Mutating an antibody Fv against CheY

The target was the chemotaxis protein CheY from Hyphomicrobiales: MPDELVTILYADDDEDILSVATLSLEMVGGFTVNTCRSGREAIEEARRLRPDLIMLDVMMPGMDGPTAMGKIKADPDLAGIPVILLTARVRGAEVGEYLTLGADGVIAKPFDPMRLSDEVRGIWARAKAGGPPADAP

The starting binder was this antibody Fv, with each chain numbered sequentially: VH: DVKLVESGGGLVKLGGSLKLSCAASGFTLHKAVMSWVRQTPEKRLELVATIILLTDYAYHPDTMKGRFTISRDNAKNTLYLQMSSLKSEDTALYYCARGMPTPPMVLGYWGQGTTLTVSS VL: DVVMTQTPLSLPVSLGDPASISCRSSQSLLQGNKKDNLHWYLQKPGQSPKLLIYKVSNRASGVPDKFSGSGSGTDFTLKISRVEAEDQGVYFCSQIYKFNTTFGGGTKLEIK

Structure prediction before any mutation:
Amino acid sequence: MPDELVTILYADDDEDILSVATLSLEMVGGFTVNTCRSGREAIEEARRLRPDLIMLDVMMPGMDGPTAMGKIKADPDLAGIPVILLTARVRGAEVGEYLTLGADGVIAKPFDPMRLSDEVRGIWARAKAGGPPADAP
Amino acid sequence: DVKLVESGGGLVKLGGSLKLSCAASGFTLHKAVMSWVRQTPEKRLELVATIILLTDYAYHPDTMKGRFTISRDNAKNTLYLQMSSLKSEDTALYYCARGMPTPPMVLGYWGQGTTLTVSS
Amino acid sequence: DVVMTQTPLSLPVSLGDPASISCRSSQSLLQGNKKDNLHWYLQKPGQSPKLLIYKVSNRASGVPDKFSGSGSGTDFTLKISRVEAEDQGVYFCSQIYKFNTTFGGGTKLEIK
Repeated sequence: MPDELVTILYADDDEDILSVATLSLEMVGGFTVNTCRSGREAIEEARRLRPDLIMLDVMMPGMDGPTAMGKIKADPDLAGIPVILLTARVRGAEVGEYLTLGADGVIAKPFDPMRLSDEVRGIWARAKAGGPPADAP
Repeated sequence: DVKLVESGGGLVKLGGSLKLSCAASGFTLHKAVMSWVRQTPEKRLELVATIILLTDYAYHPDTMKGRFTISRDNAKNTLYLQMSSLKSEDTALYYCARGMPTPPMVLGYWGQGTTLTVSS
Repeated sequence: DVVMTQTPLSLPVSLGDPASISCRSSQSLLQGNKKDNLHWYLQKPGQSPKLLIYKVSNRASGVPDKFSGSGSGTDFTLKISRVEAEDQGVYFCSQIYKFNTTFGGGTKLEIK
């Protein structure tokens, strides 16, 4: 098990959001970020990279974030990697559904570029300690 | 090719104000991370401001806060630095710089600079 | 702010000789990857700074392989294997931390 969060895979079909997230996570958080643009690519890249954390946008064409998460959690080689879902919809019932589906955390979009890294680190640490999944505010 | 041309420098009295411009060509400002960096008469390089143009988030070092405002005009593909309450230590050559397209956004493209002189 | 200290401040070198410039940071620049967020610039006389090396050891586009960077943590070195007249100028190290860039005081390299 990695003893620190170093590598992140982030899937989102919006190139601008990928750019801002990568900038935030690398410049503020000091992480190494790999990106992709679909849920299917996220699964392929997760197998290749074995990142410390996977972040998935909920709404992606083709395979959406929750579906990709389900496949990741079902893969014995990937199931141990925490998964954060990112969504524009932060209503409590929807967040609860994502956590029930196995998300280790949910982050609202738009996110604050200066706070994203701390939020991500907190979710990862809690997931690795075996604590309850982090809720969106 | 990326090109940055600064303008608007000049002689300004203590406490005065001045707005610098940076005309960009060869790329659109929209996604860039842009910085203003100054070179003092002692030849030291100092960051004045950085902006993430996708979000309009601006960073100012503590020594610059409250006096300098970075902004842009996308239609003119131009970055600005509004300076106020100018002090003698603000005398410098001011460069506009663009970060490389990938993190850590190292300043890979620099203009020629425009000189600000603050006099009593 | 992360303070960057360069030595020497002045570096006279015979044509064709190697040169070495040291840069020290006030705190570790080591990130989760293998490379520290440490960069080098060359400012030739009358010109603006130009990126030479980024992330310790990666040469910027068009930079000859006679320039190499090394180091980690707080101690970094720029080496020039054979100095030519066109290498004259002021060399700056820099680092970036949370969008704040700070620079060393510079090392002036001259052919003696």

The site comprised a target helix spanning Asp16 to Val28 and nearby loops, including Asp112 to Met114. Structures and outcomes alike were computed, not measured: each effect on binding reflects how a modeled interface was judged. Each design was built on the best so far, the incumbent, and compared with it.

The first design was heavy-chain p.His30Arg/p.Leu53Arg. His30 grazed target Asp16, and Leu53 had no consistent contact. With these mutations, binding was predicted to strengthen, and the design became the incumbent. Arg30 took over a salt bridge to Asp16 from heavy-chain Lys31, while Arg53 hydrogen-bonded to target Ser19. Long, charged side chains probably suited this polar end of the helix, though their contributions were not separated.

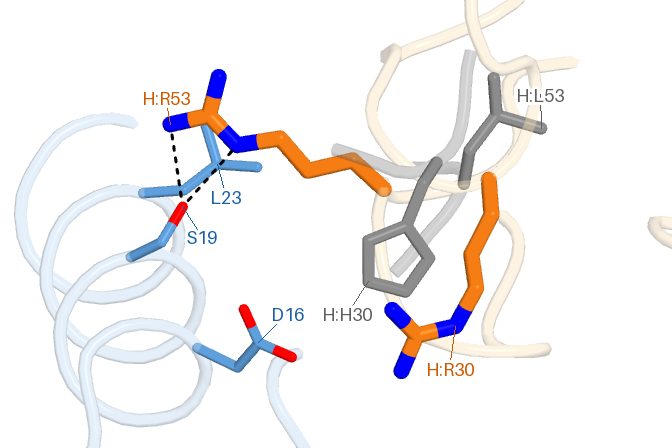
Heavy-chain p.His30Arg/p.Leu53Arg near target Asp16, Ser19 and Leu23, with old side chains gray, new ones orange and target residues blue. Dashes in these pictures mark polar contacts in a single prediction; the discussion ignores those that don't recur across predictions.

Next, heavy-chain p.Tyr57Val accompanied light-chain p.Phe99Leu. Tyr57 lay against target Asp112 and Pro113, and Phe99 against Leu23, Met27, Val28 and Met114. My read of the prediction was a large loss in affinity. The binder could not be placed reliably, perhaps because shrinking both aromatics removed too much hydrophobic packing.

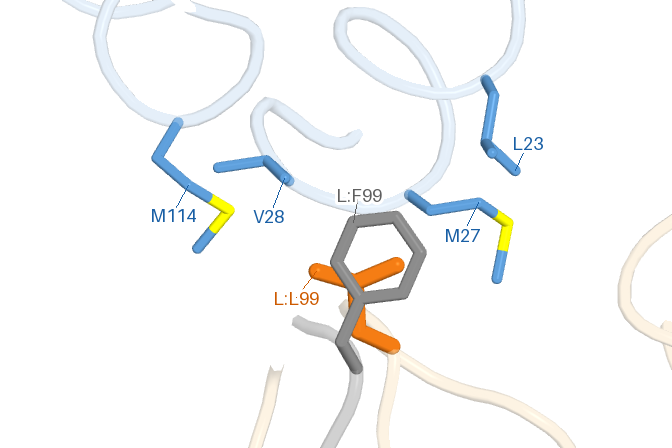
Light-chain p.Phe99Leu with target Leu23, Met27, Val28 and Met114.

Heavy-chain p.Leu54Phe replaced a leucine resting on target Asp16 and Val20. The modeled complex suggested essentially unchanged binding, so the incumbent stayed. The ring kept those contacts and reached Ser19, without evident benefit.

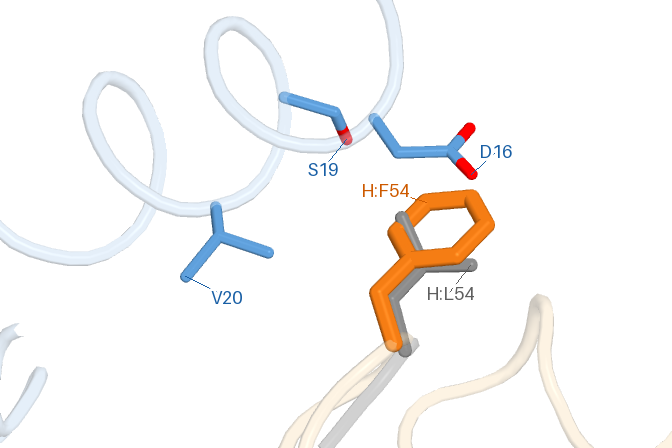
Heavy-chain p.Leu54Phe with target Asp16, Ser19 and Val20.

Heavy-chain p.Tyr57Phe removed the hydroxyl from the ring touching target Asp112 and Pro113. This left predicted affinity about the same and was not kept. Phe57 retained Pro113 but lost Asp112, suggesting that the hydroxyl was dispensable.

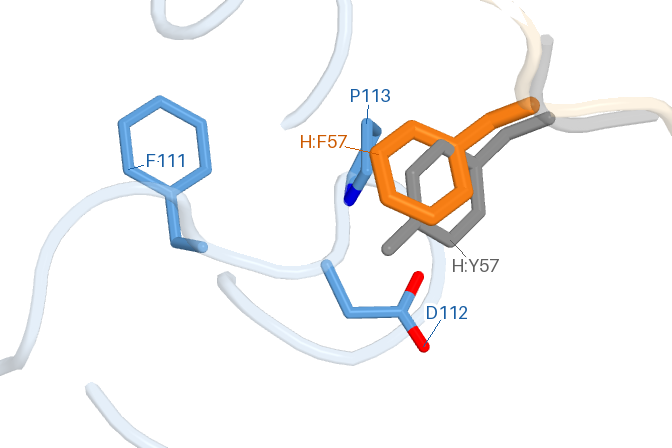
Heavy-chain p.Tyr57Phe with target Phe111, Asp112 and Pro113.

Heavy-chain p.Tyr59Lys came with light-chain p.Ile96Met. The old residues brushed target Met114 and Met27, respectively. Together, the mutations were expected to weaken binding. Met96 packed against Met27, but Lys59 found no lasting partner. A charge may have been a poor substitute for a ring beside methionine.

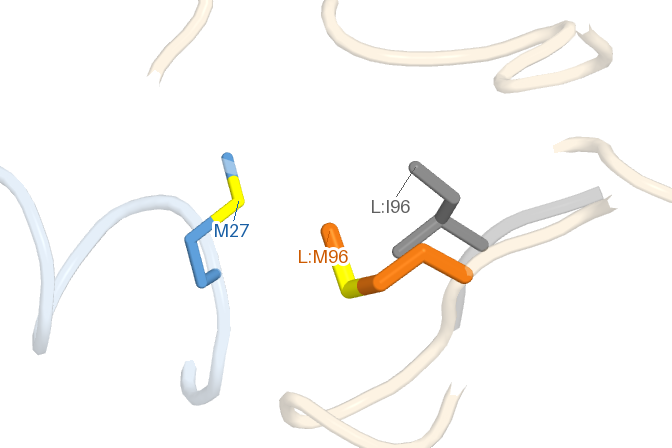
Light-chain p.Ile96Met with target Met27.

Light-chain p.Lys98Ile/p.Phe99Val altered neighboring residues. Lys98 touched target Val28 and shared a backbone hydrogen bond with Met27, while Phe99 covered its hydrophobic patch. The computed verdict was a probable steep drop in affinity. No dependable binding orientation emerged. Valine presumably covered too little of the patch, although losing Lys98 could also have mattered.

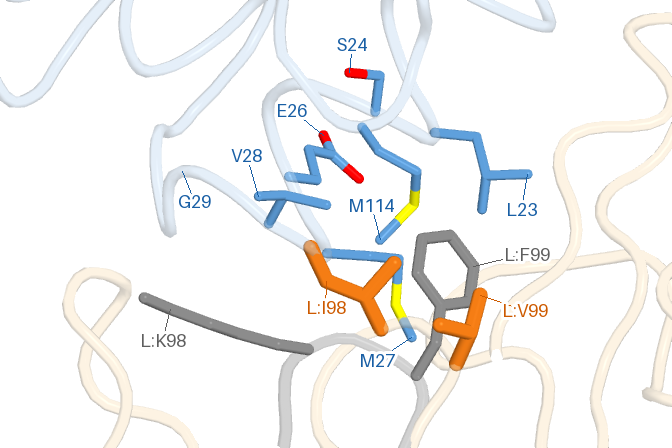
Light-chain p.Lys98Ile/p.Phe99Val, laid onto the earlier design's pose, near target Leu23, Met27, Val28 and Met114.

Heavy-chain p.Val33Asp was paired with light-chain p.Lys34Arg. Val33 skimmed target Leu23, and Lys34 made no regular contact. The model suggested much tighter binding, making this the incumbent. Asp33 still only skimmed Leu23, and Arg34 just reached target Glu26 and Gly30. Elsewhere, heavy-chain Ile52 and Pro104 settled against Leu23, and light-chain Ile96 against Met27. The mutations' own contacts hardly explained the gain; better overall seating may have.

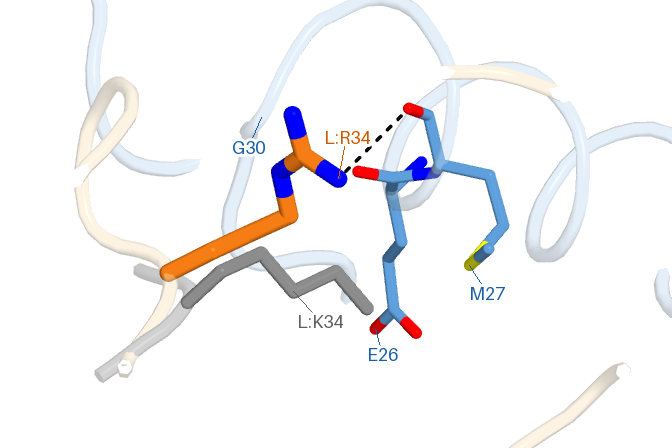
Light-chain p.Lys34Arg with target Glu26, Met27 and Gly30.

Light-chain p.Asn33Tyr replaced an asparagine that touched target Val6 and hydrogen-bonded to Thr32. The change decreased predicted affinity. Tyr33 lay against target Met27 instead, and light-chain Ile96 lost its contact there. The bulky ring apparently sacrificed a polar fit for packing that was already supplied.

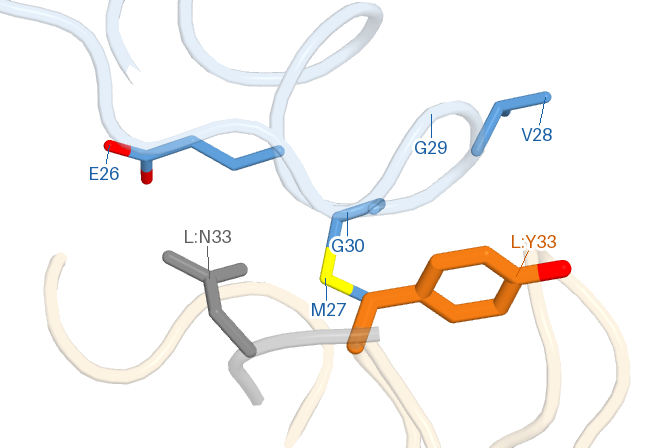
Light-chain p.Asn33Tyr, with the old binder laid onto the new pose, near target Glu26 through Gly30.

Heavy-chain p.Pro104His was combined with light-chain p.Phe99Val. Pro104 contacted target Leu23 and Met27, and Phe99 now spanned Leu23, Met27, Val28, Pro113 and Met114. With both applied, binding was expected to weaken. His104 preserved the packing and added a hydrogen bond to target Glu26, but Val99 held only Met114. The new bond probably could not repay the lost coverage.

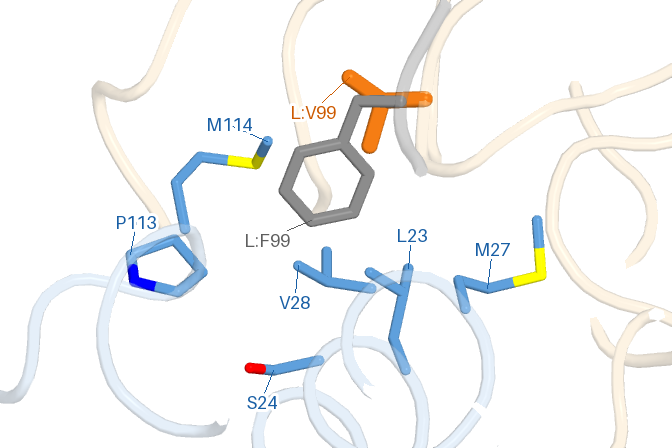
Light-chain p.Phe99Val with target Leu23, Met27, Val28, Pro113 and Met114.

Light-chain p.Arg34His/p.Phe99Gly changed the arginine grazing target Glu26 and Gly30, and the same broadly packed phenylalanine. I read the prediction as a severe loss in affinity. His34 rested on Glu26, but Gly99 scarcely reached Met27, Val28 and Met114. Having no side chain, glycine likely left the patch unfilled.

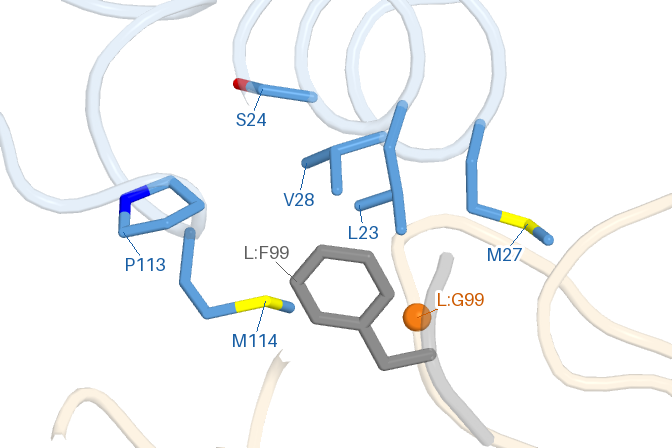
Light-chain p.Phe99Gly with target Leu23, Met27, Val28, Pro113 and Met114.

Light-chain p.Arg34Lys/p.Ile96Arg restored the original lysine near target Glu26 and replaced the isoleucine touching Met27. The modeled complex indicated far looser binding. Lys34 again lacked a consistent contact, while Arg96 still lay on Met27. Losing arginine's reach at 34, putting a charge beside methionine, or both could have been responsible.

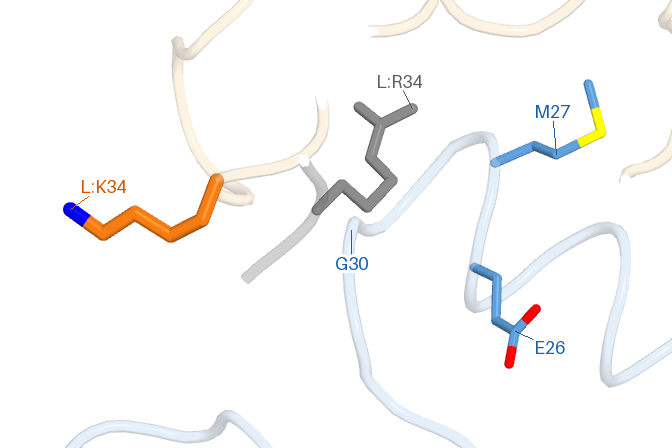
Light-chain p.Arg34Lys with target Glu26, Met27 and Gly30.

Heavy-chain p.Tyr59Asp came with light-chain p.Asn37His. Tyr59 by now packed against target Met114, and Asn37 brushed Met27. The pair lowered computed affinity. Neither replacement maintained target contact, and light-chain Phe99 slipped off Met27. As with lysine earlier, a charged residue at 59 seemed unsuited to Met114, though neither was tested alone.

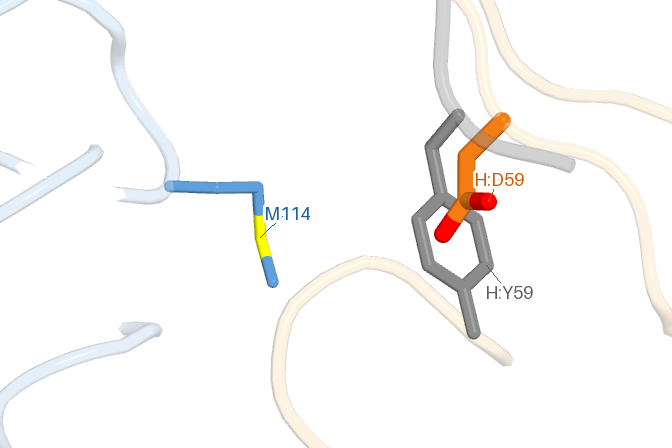
Heavy-chain p.Tyr59Asp with target Met114.

Heavy-chain p.Leu54Phe was tried again, on the current incumbent, where Leu54 still touched target Asp16 and Val20. Binding was predicted to strengthen, and the mutation was carried forward. Phe54 again added Ser19, and this time heavy-chain Arg53 also packed against that serine. The ring's value apparently depended on the mutations gained since its earlier trial.

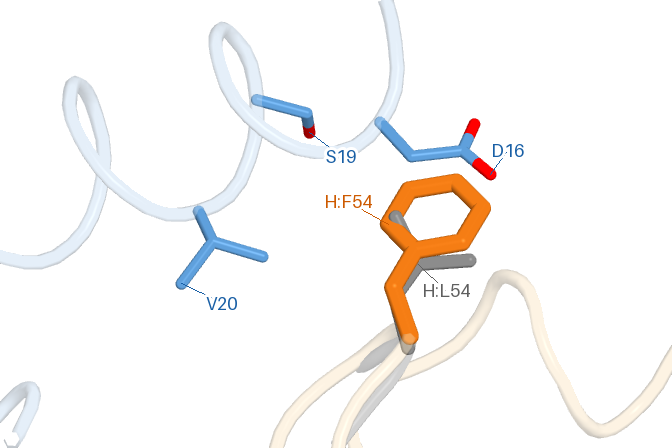
Heavy-chain p.Leu54Phe with target Asp16, Ser19 and Val20.

Heavy-chain p.Asp33Glu accompanied light-chain p.Arg34Asp. Asp33 grazed target Leu23, while Arg34 now lay against Glu26, Met27 and Gly30 and hydrogen-bonded to the Met27 backbone. My read of the model was a probable loss in affinity. Glu33 packed on Leu23, but heavy-chain Ile52 and Met105 lost it, and Asp34 fell out of contact. Glutamate may have crowded its neighbors, and the short aspartate may have been repelled by Glu26.

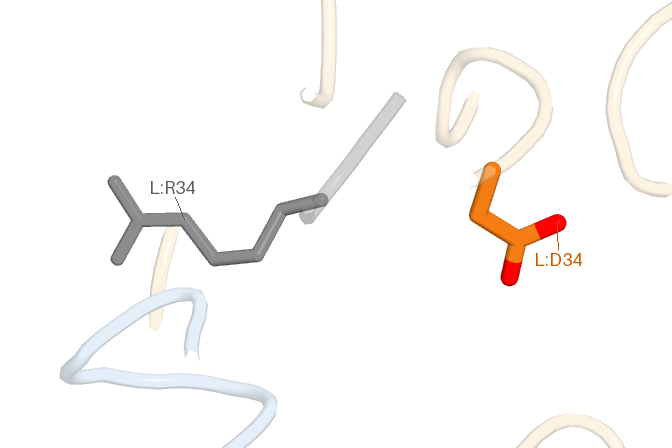
Light-chain p.Arg34Asp, with the old binder laid onto the new pose and no target residue close enough to draw.

The best design carried heavy-chain p.His30Arg/p.Val33Asp/p.Leu53Arg/p.Leu54Phe and light-chain p.Lys34Arg. It had a confidently modeled interface and far better predicted binding than the start: VH: DVKLVESGGGLVKLGGSLKLSCAASGFTLRKADMSWVRQTPEKRLELVATIIRFTDYAYHPDTMKGRFTISRDNAKNTLYLQMSSLKSEDTALYYCARGMPTPPMVLGYWGQGTTLTVSS VL: DVVMTQTPLSLPVSLGDPASISCRSSQSLLQGNRKDNLHWYLQKPGQSPKLLIYKVSNRASGVPDKFSGSGSGTDFTLKISRVEAEDQGVYFCSQIYKFNTTFGGGTKLEIK

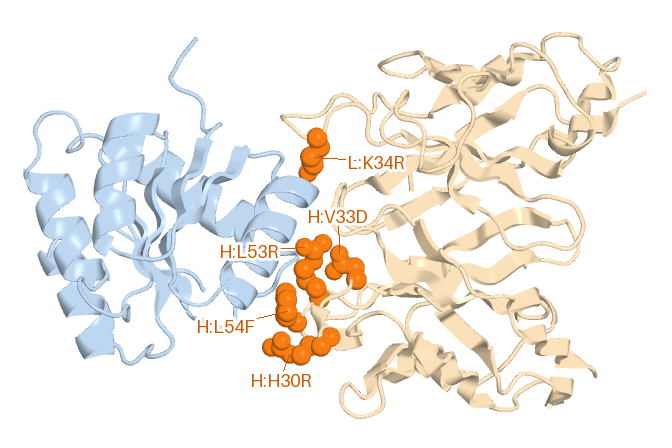
The whole final complex, target pale blue and binder pale orange, with side chains that differ from the start as orange spheres.

The predictions favored hydrophobic coverage of target Leu23, Met27, Val28, Pro113 and Met114. Light-chain Phe99 appeared central: every design that shrank it fared worse, although each carried another mutation. Around it sat light-chain Ile96 and Lys98 and heavy-chain Ile52, Pro104 and Met105, with aromatic rings at heavy-chain 57 and 59.

At one edge, the models favored heavy-chain arginines at 30 and 53 for target Asp16 and Ser19 and, in the final background, phenylalanine at 54 over Val20. At the other, they favored light-chain Asn33 for target Thr32 and Arg34 beside Glu26. Heavy-chain Asp33 belonged to the favored set without a clear role. The predictions argued against tyrosine at light-chain 33 and, less certainly because the mutations came paired, against shrinking light-chain 99, replacing light-chain Arg34, or placing charges at heavy-chain 59 or light-chain 96.